# Side-chain substitutions in a nanobody against a barstar domain-containing protein

The target is a barstar (barnase inhibitor) domain-containing protein from Luteococcus, and the sequence may cover just one domain.

Target: MSHPFTPVDVPEKRVVAELSEDLVESLARVGEAVGLEGSAGLDELTDHLAALTEPTTLVLVGWQRMAFAEPGAWAALRAVLERAADADENFVVLHGPISRDGNAAL

Starting nanobody, numbered sequentially along the chain: QVQLQESGGGLVQAGGSLRLSCAASGSTSDILETGWYRQAPGKEREFVAAISWLDRIYYADSVKGRFTISRDNAKNTVYLQMNSLKPEDTAVYYCAVEWLGPDFYLYWGQGTQVTVSS

Structure prediction before any mutation:
Amino acid sequence: MSHPFTPVDVPEKRVVAELSEDLVESLARVGEAVGLEGSAGLDELTDHLAALTEPTTLVLVGWQRMAFAEPGAWAALRAVLERAADADENFVVLHGPISRDGNAAL
Amino acid sequence: QVQLQESGGGLVQAGGSLRLSCAASGSTSDILETGWYRQAPGKEREFVAAISWLDRIYYADSVKGRFTISRDNAKNTVYLQMNSLKPEDTAVYYCAVEWLGPDFYLYWGQGTQVTVSS
């Protein structure tokens, strides 16, 4: 039954959101992963992340797929997540390191 | 770390079919998503299809209904069945893997050529 990766309840409150090529659906999945109920827009997600009380690491599956397919939507989502991570040392976003490992293979 | 090997490319007439394979080796239990991307000469690489660790499947609009992605976990291999091929599908097809270890990495295969003649 279990996959080697558990979608939620990873160590250090590591939660997983699997992005799609659609911004609305991706926001709903990110919101669900971080405990935001109901339909989530970028503003609602922003407010929710600012109110987080637990150390949280958000893992984004499919980020490269979204970056290729919908770069504008990816940029908007990334901006919200990165701003929240910059403002809260206890919130970390993992979405693969194009800049870290010099992902020139693209 | 993960190594990827694509195979199954070749020359085919329009309307024909090909099956691409992406065999993964190494730390394959840490793979979160395997996808296919393609790059035609003079164009940017584009998304084709992906299958996630939760078995969710994604397709680019241009291939929906013609291409099918699947996975054989016993062989650590992801397949792309390409039917009703068009000359516009001509490209180098790359397998890519989102891998989570200590950090989050994207690994690419070396690519396999698909050529669809009219």

Every structure and binding effect described here is computed rather than measured.

## Step 1: alanine in place of Leu106

What does alanine do in place of Leu106, in the nanobody's CDR3 loop? The variant is predicted to bind better than the starting design. The leucine lies against the target's Gln64, whereas the alanine touches neighbouring Trp63. The nanobody's framework also gains contacts, Phe47 with the target's Ala69 and Trp108 with its Gln64, so the smaller side chain may let the surfaces settle together. This design becomes the reference, the best so far, on which further substitutions are made and judged.

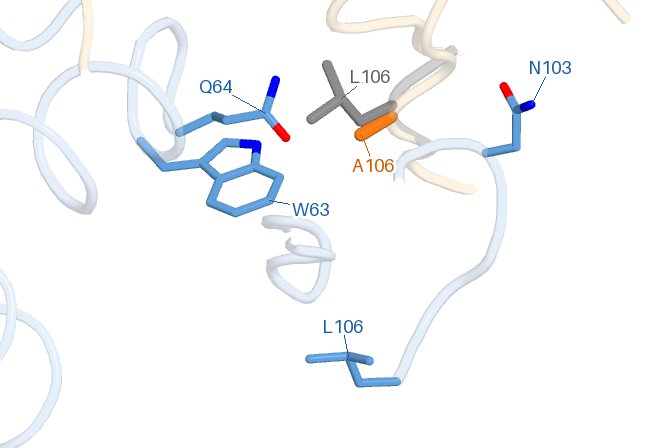
Alanine in place of Leu106 near the target's Trp63 and Gln64, with the old side chain gray, the new one orange and target residues blue. Dashes in these pictures mark polar contacts in a single prediction; only those that persist from model to model count as bonds in the text.

## Step 2: lysine in place of Arg56

How does lysine fare in place of Arg56, in CDR2? It is predicted to bind worse. Arginine rests against the target's Glu18 and Arg29, despite sharing the latter's positive charge. Lysine loses both packing contacts while staying near that charge. Arginine's broad, flat tip probably offers a surface that lysine cannot match, and it stays in the reference.

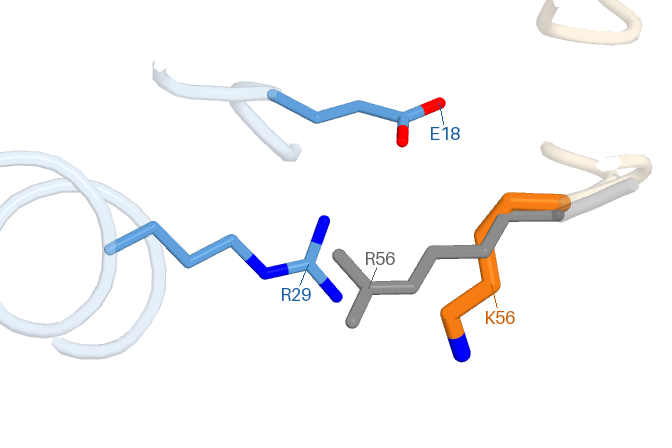
Lysine in place of Arg56, with the target's Glu18 and Arg29.

## Step 3: phenylalanine in place of Glu33 and Arg56

What if phenylalanine replaces both Glu33 in CDR1 and Arg56 in CDR2? The pair is predicted to bind far worse, and no reliable binding pose emerges. In the reference, Glu33 forms a salt bridge with the target's Arg65, though it also sits near the like-charged Glu18. Two greasy rings plausibly suit this charged patch poorly, but their effects cannot be separated.

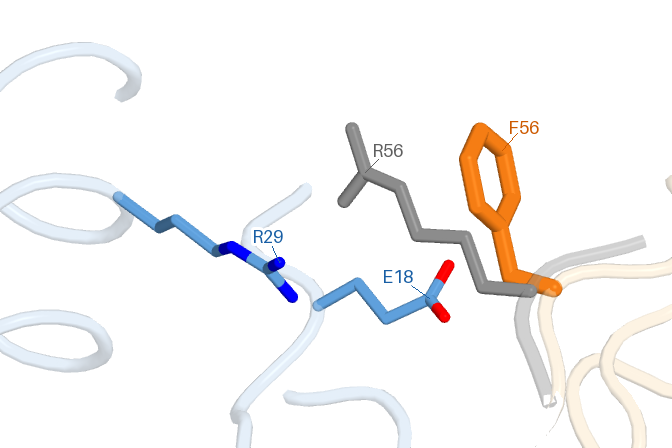
Phenylalanine in place of Arg56, laid onto the reference pose beside the target's Glu18 and Arg29.

## Step 4: histidine in place of Glu98

What comes of histidine in place of Glu98, in CDR3? Predicted binding is worse. The glutamate hydrogen-bonds to the target's backbone at Gly62, Trp63 and Gln64. Histidine makes none of these bonds and leans on the target's Val61, Pro97 and Leu106 in a shifted pose. The nanobody's Tyr37 loses hold of the target's Arg65 and Phe68, and new contacts elsewhere apparently fail to compensate.

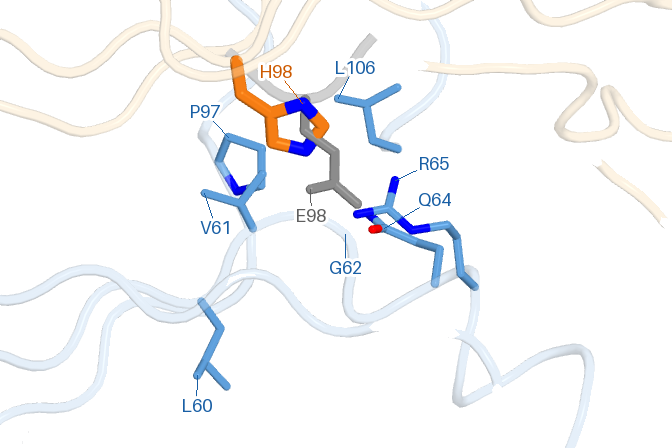
Histidine in place of Glu98, with the target's Leu60 to Arg65 region, Pro97 and Leu106.

## Step 5: asparagine in place of Ser52, valine in place of Ala106

What follows from asparagine in place of Ser52 in CDR2, together with valine in place of Ala106? This design is predicted to bind far worse, and its placement on the target is uncertain. Ser52 normally hydrogen-bonds to the target's Glu18, and Ala106 touches its Trp63. Both replacements are larger, so crowding at either site is possible.

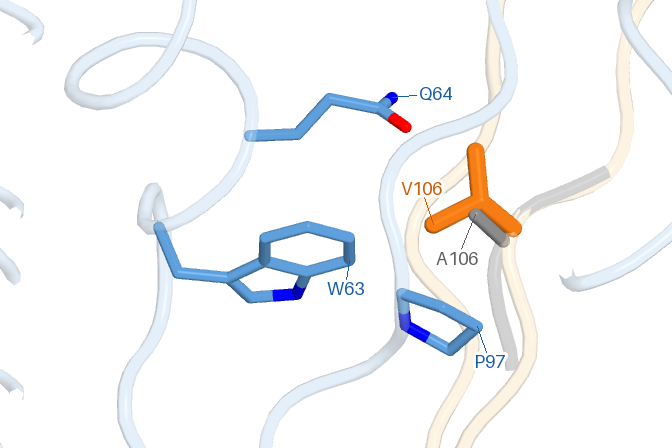
Valine in place of Ala106, overlaid on the reference pose near the target's Trp63, Gln64 and Pro97.

## Step 6: glutamate in place of Ala50, methionine in place of Leu100

How about glutamate in place of Ala50 in CDR2, with methionine in place of Leu100 in CDR3? The prediction is far worse binding, without a dependable pose. Ala50 only grazes the target's Arg65, while Leu100 sits on its Val59. Glutamate could in principle pair with that arginine, but may lack room. Either substitution could be responsible.

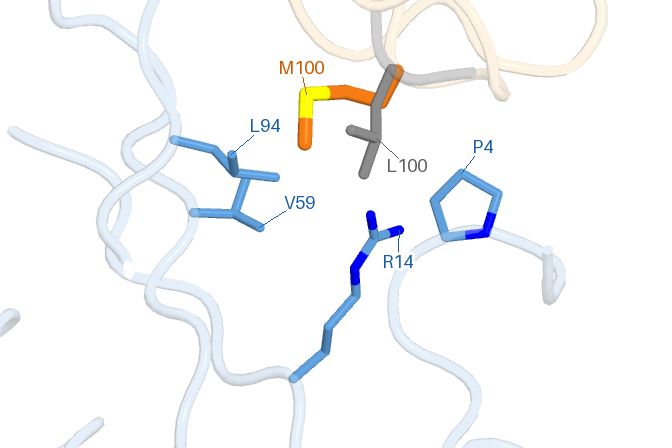
Methionine in place of Leu100, laid onto the reference pose by the target's Arg14, Val59 and Leu94.

## Step 7: glycine in place of Asp30, serine in place of Tyr105

What happens with glycine in place of Asp30 in CDR1 and serine in place of Tyr105 in CDR3? The nanobody is predicted to bind far better, and this becomes the reference. Neither old residue touches the target consistently. Gly30 does not either, and Ser105 merely brushes the target's Pro97.

The pose shifts, however. The nanobody's Tyr37 leaves the target's Arg65 and Phe68 for Ile98, its Phe47 meets the target's Arg100, and its Glu33 gains contact with Val61. Altered loop shape or flexibility might permit this, but direct contacts do not explain the gain, and neither substitution can take the credit alone.

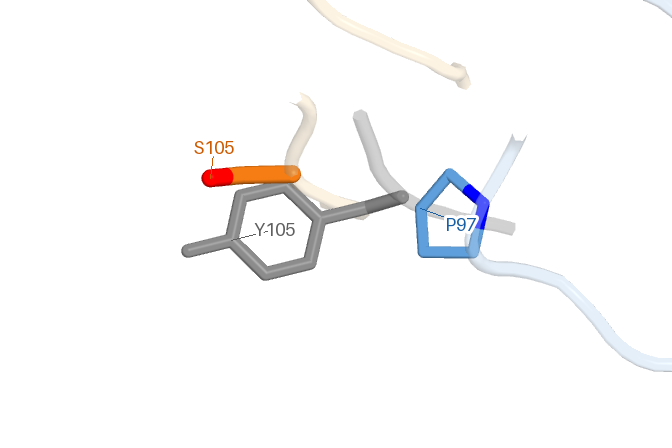
Serine in place of Tyr105, with the target's Pro97.

## Step 8: isoleucine in place of Leu54, methionine in place of Leu100

What is the effect of isoleucine in place of Leu54 in CDR2, plus methionine in place of Leu100? The variant is predicted to bind far worse and cannot be placed with confidence. Leu54 scarcely reaches the target's Glu18, whereas Leu100 now lies against its Arg14 and Val59. Both substitutions keep a hydrophobic side chain and alter its shape, and the old contacts do not account for so large a drop.

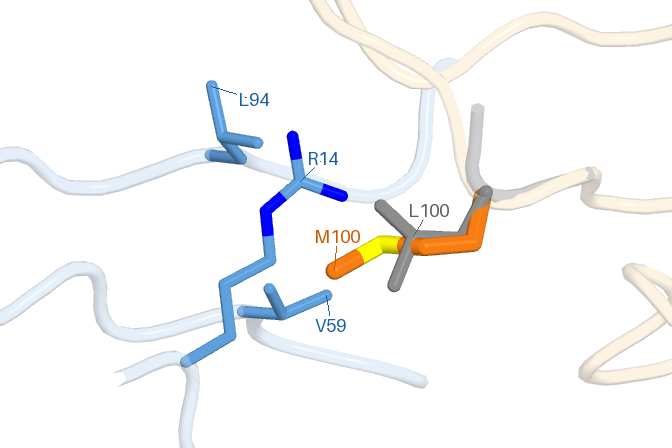
Methionine in place of Leu100, overlaid on the reference pose with the target's Arg14, Val59 and Leu94.

## Step 9: asparagine in place of Arg56, leucine in place of Gly101

Where does asparagine in place of Arg56 lead, combined with leucine in place of CDR3's Gly101? It leads to far worse predicted binding and no trustworthy pose. Arg56 now forms a salt bridge with the target's Glu18, which neutral asparagine cannot do. Gly101 hydrogen-bonds through its backbone to the target's Arg14, and a side chain might distort that stretch of loop. Both explanations remain open.

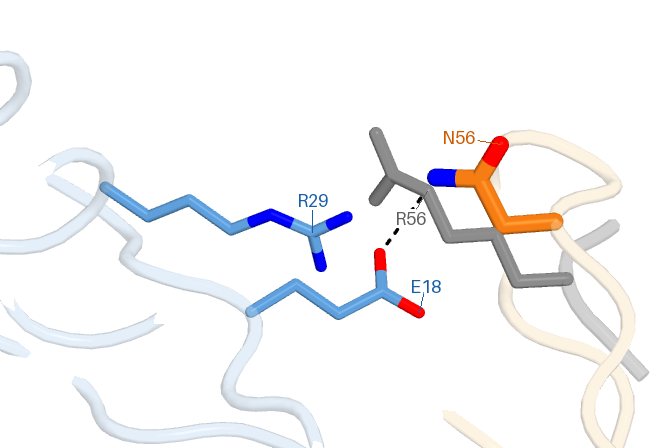
Asparagine in place of Arg56, with the target's Glu18 and Arg29.

## Step 10: methionine in place of Leu100, tyrosine in place of Phe104

How does CDR3 respond to methionine in place of Leu100 and tyrosine in place of Phe104? The design is predicted to bind worse. Methionine keeps the target's Val59 and trades Arg14 for Leu94. Tyrosine retains phenylalanine's contacts with the target's Val59 and Leu94 to Pro97, but loses Val61. Either change could loosen the fit on this largely hydrophobic patch. A pose does survive, so Met100 need not always abolish one.

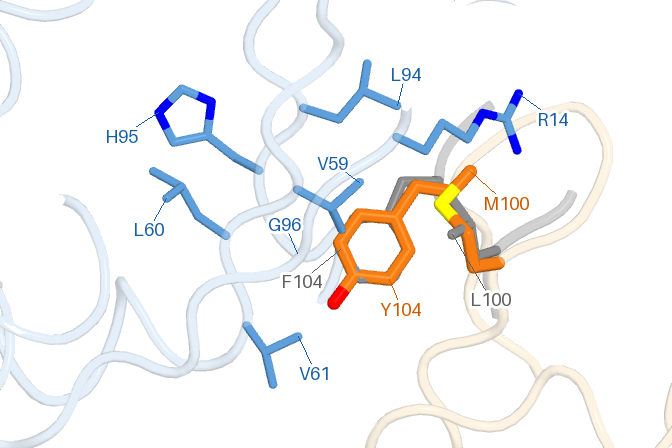
Methionine in place of Leu100 and tyrosine in place of Phe104, among the target's Arg14, Val59, Val61 and Leu94 to Gly96.

## Step 11: asparagine in place of Ser52

What does asparagine do in place of Ser52 on its own? It is predicted to bind worse, even though the hydrogen bond to the target's Glu18 persists. The nanobody's Leu54 gains contact with Glu18, but its Arg56 and Tyr58 stop packing against the target's Arg29 and Ser20, respectively. The longer side chain seems to keep its own bond at its neighbours' expense.

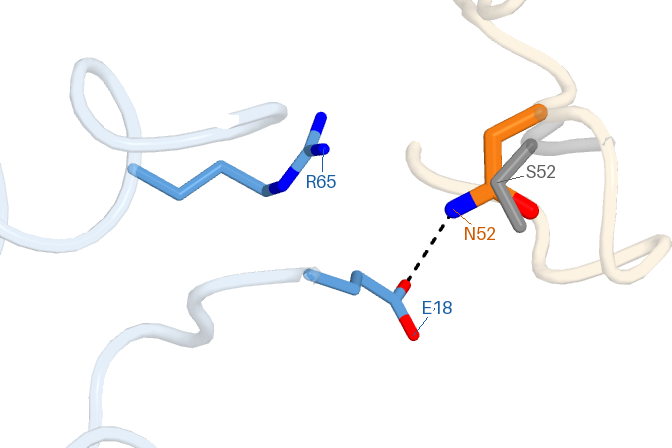
Asparagine in place of Ser52, with the target's Glu18 and Arg65.

## Step 12: phenylalanine in place of Tyr58, glycine in place of Ser105

What about phenylalanine in place of Tyr58 in CDR2, alongside glycine in place of Ser105? Together they are predicted to bind far worse, leaving the pose unresolved. Tyr58 hydrogen-bonds to the target's Glu18 and lies against Glu18, Ser20 and Arg65. Phenylalanine lacks the hydroxyl for that bond, but glycine may also loosen CDR3, so the hydroxyl's worth is not isolated.

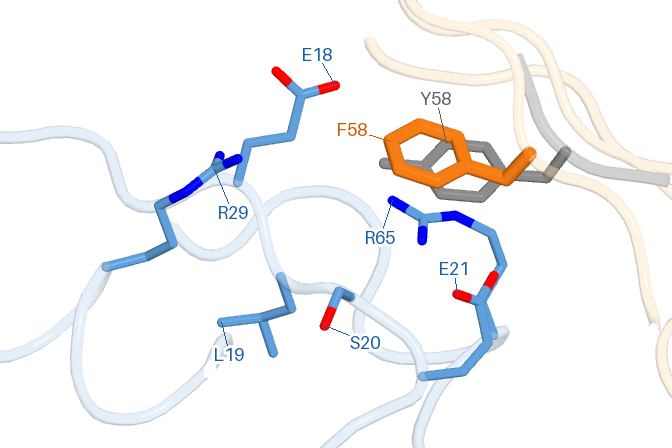
Phenylalanine in place of Tyr58, laid onto the reference pose near the target's Glu18, Ser20 and Arg65.

## Step 13: glycine in place of Leu100

What results from glycine in place of Leu100? Modelled binding is far worse, and the nanobody adopts a different pose. Leucine's packing against the target's Arg14 and Val59 gives way to a backbone-to-backbone hydrogen bond with its His95. The hydrophobic side chain likely helps anchor CDR3.

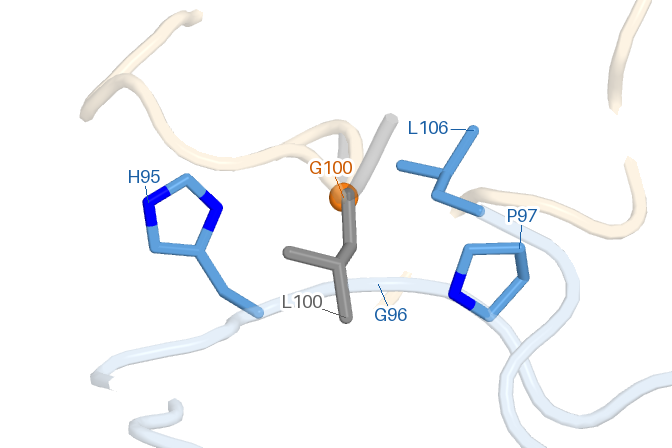
Glycine in place of Leu100, with the old binder laid onto the new pose near the target's His95, Gly96 and Pro97.

## Step 14: alanine in place of Leu54

How does alanine compare in place of Leu54? It is predicted to bind about as well. Both residues make only glancing contact with the target's Glu18, so leucine's extra carbons seem to contribute little. The reference keeps Leu54.

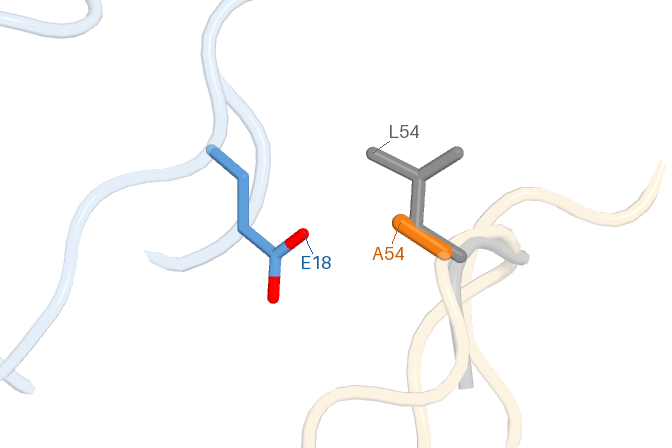
Alanine in place of Leu54, with the target's Glu18.

## Step 15: tyrosine in place of Ala106

What does tyrosine bring in place of Ala106? The variant is predicted to bind far worse. Alanine now nestles against the target's Pro97 and Ile98, whereas tyrosine touches Gly96 and hydrogen-bonds to Gln64. The pose shifts, and despite some new contacts, the nanobody's Tyr37, Phe47 and Trp53 lose the target's Ile98, Arg100 and Glu18, respectively. As with the original leucine, bulk here appears to hinder a close fit.

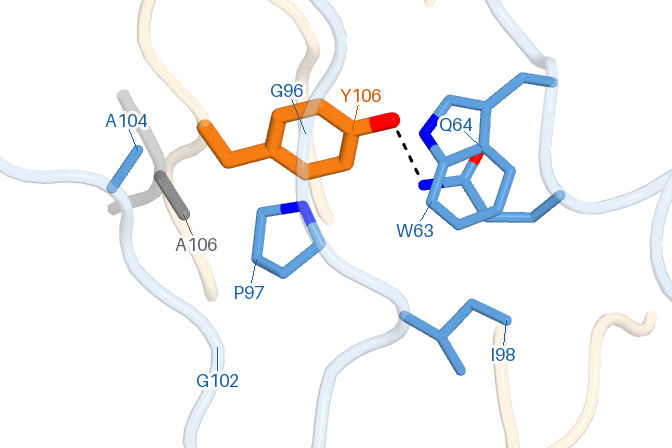
Tyrosine in place of Ala106, with the target's Trp63, Gln64 and Gly96 to Ile98.

## Step 16: aspartate in place of Glu98

What changes with aspartate in place of Glu98? Binding is predicted to be far worse. Glutamate now hydrogen-bonds to the target's Gln64 and the backbone of Ile98, while lying along Gly96 to Ile98. Aspartate keeps only the packing with Ile98, and the nanobody's Phe104 loses the target's Val61. The charge is the same, so reach probably matters: aspartate is one carbon shorter.

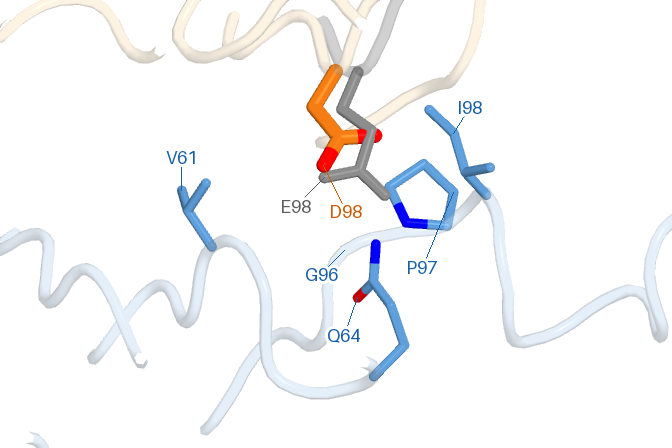
Aspartate in place of Glu98, with the target's Val61, Gln64 and Gly96 to Ile98.

## Step 17: threonine in place of Tyr58, arginine in place of Gly101

How do threonine in place of Tyr58 and arginine in place of Gly101 fare together? They are predicted to bind far worse, with no convincing pose. Threonine has a hydroxyl but lacks tyrosine's reach toward the target's Glu18. Arginine adds bulk and positive charge where glycine's backbone bonds to the target's Arg14. Either could disrupt the interface.

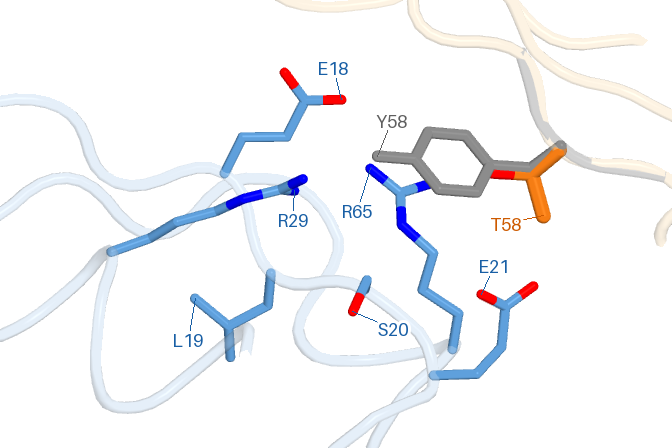
Threonine in place of Tyr58, overlaid on the reference pose by the target's Glu18, Ser20 and Arg65.

## Step 18: asparagine in place of Tyr58

And asparagine alone in place of Tyr58? This too is predicted to bind far worse, and no pose is credible. Asparagine can hydrogen-bond, but is probably too small to replace a ring spanning the target's Glu18, Ser20 and Arg65. As a single substitution, it shows how much the prediction depends on this position.

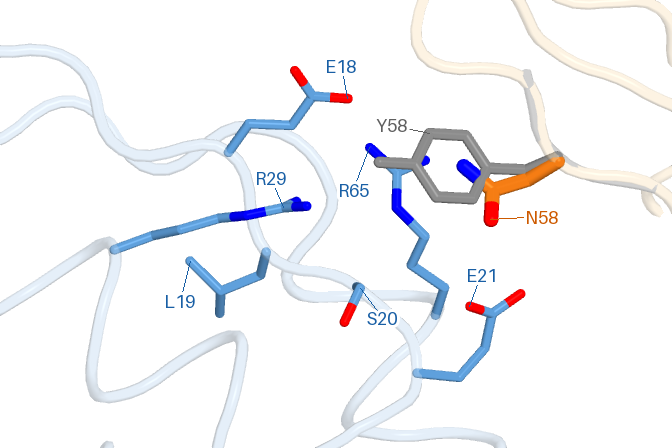
Asparagine in place of Tyr58, laid onto the reference pose with the target's Glu18, Ser20 and Arg65.

## Step 19: alanine in place of Leu54, asparagine in place of Leu100

What happens with alanine in place of Leu54 and asparagine in place of Leu100? The design is predicted to bind far worse. Asparagine hydrogen-bonds to the target's Arg14 but gives up Val59, and the nanobody's Phe104 loses the target's Val61. New framework contacts with the target's Asp101 and Gly102 do not appear to compensate. Since Ala54 alone makes little difference, the polar residue at position 100 is the likely cause.

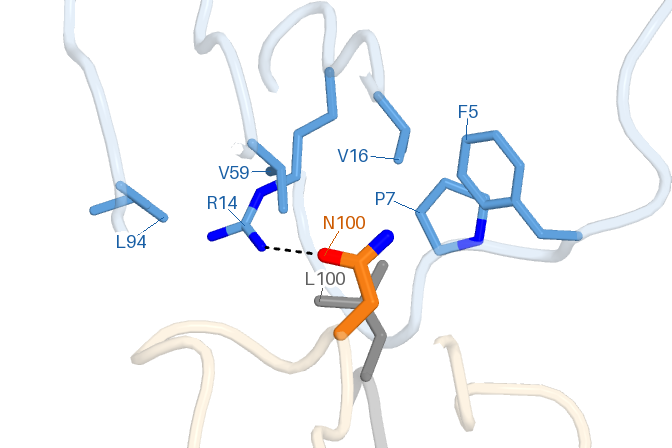
Asparagine in place of Leu100, with the target's Arg14, Val16, Val59 and Leu94.

## What this target wants from a binder

The best design is the reference from step 7. It carries glycine in place of Asp30, serine in place of Tyr105 and alanine in place of Leu106, and is predicted to bind far better than the starting nanobody, in a confidently modelled pose.

Final nanobody: QVQLQESGGGLVQAGGSLRLSCAASGSTSGILETGWYRQAPGKEREFVAAISWLDRIYYADSVKGRFTISRDNAKNTVYLQMNSLKPEDTAVYYCAVEWLGPDFSAYWGQGTQVTVSS

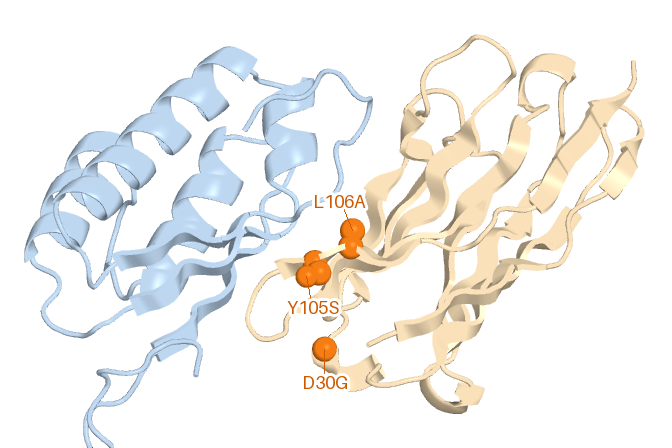
The final complex, with the target pale blue, the nanobody pale orange and side chains that differ from the start as orange spheres.

In CDR3, the predictions favor leucine at 100 and, with less direct evidence, phenylalanine at 104 on the hydrophobic patch around the target's Val59. Position 98 suits glutamate, long enough to hydrogen-bond to the target's Gln64 and Ile98. Position 106 suits a small alanine, with the framework's Tyr37 and Trp108 joining it on the target's Ile98.

Around the target's Glu18, the predictions favor a compact serine at 52, arginine at 56 and tyrosine at 58, while position 54 accepts leucine or alanine. The nanobody's Glu33 pairs with the target's Arg65 and its Gly101 bonds to Arg14, though neither is tested alone. Gly30 and Ser105 are favored as a pair.

The predictions argue against bulk at 106, a shorter acid or histidine at 98, a polar or absent side chain at 100, and losing the ring at 58. Keeping a charge or adding a hydrogen bond is not enough when the surrounding fit suffers.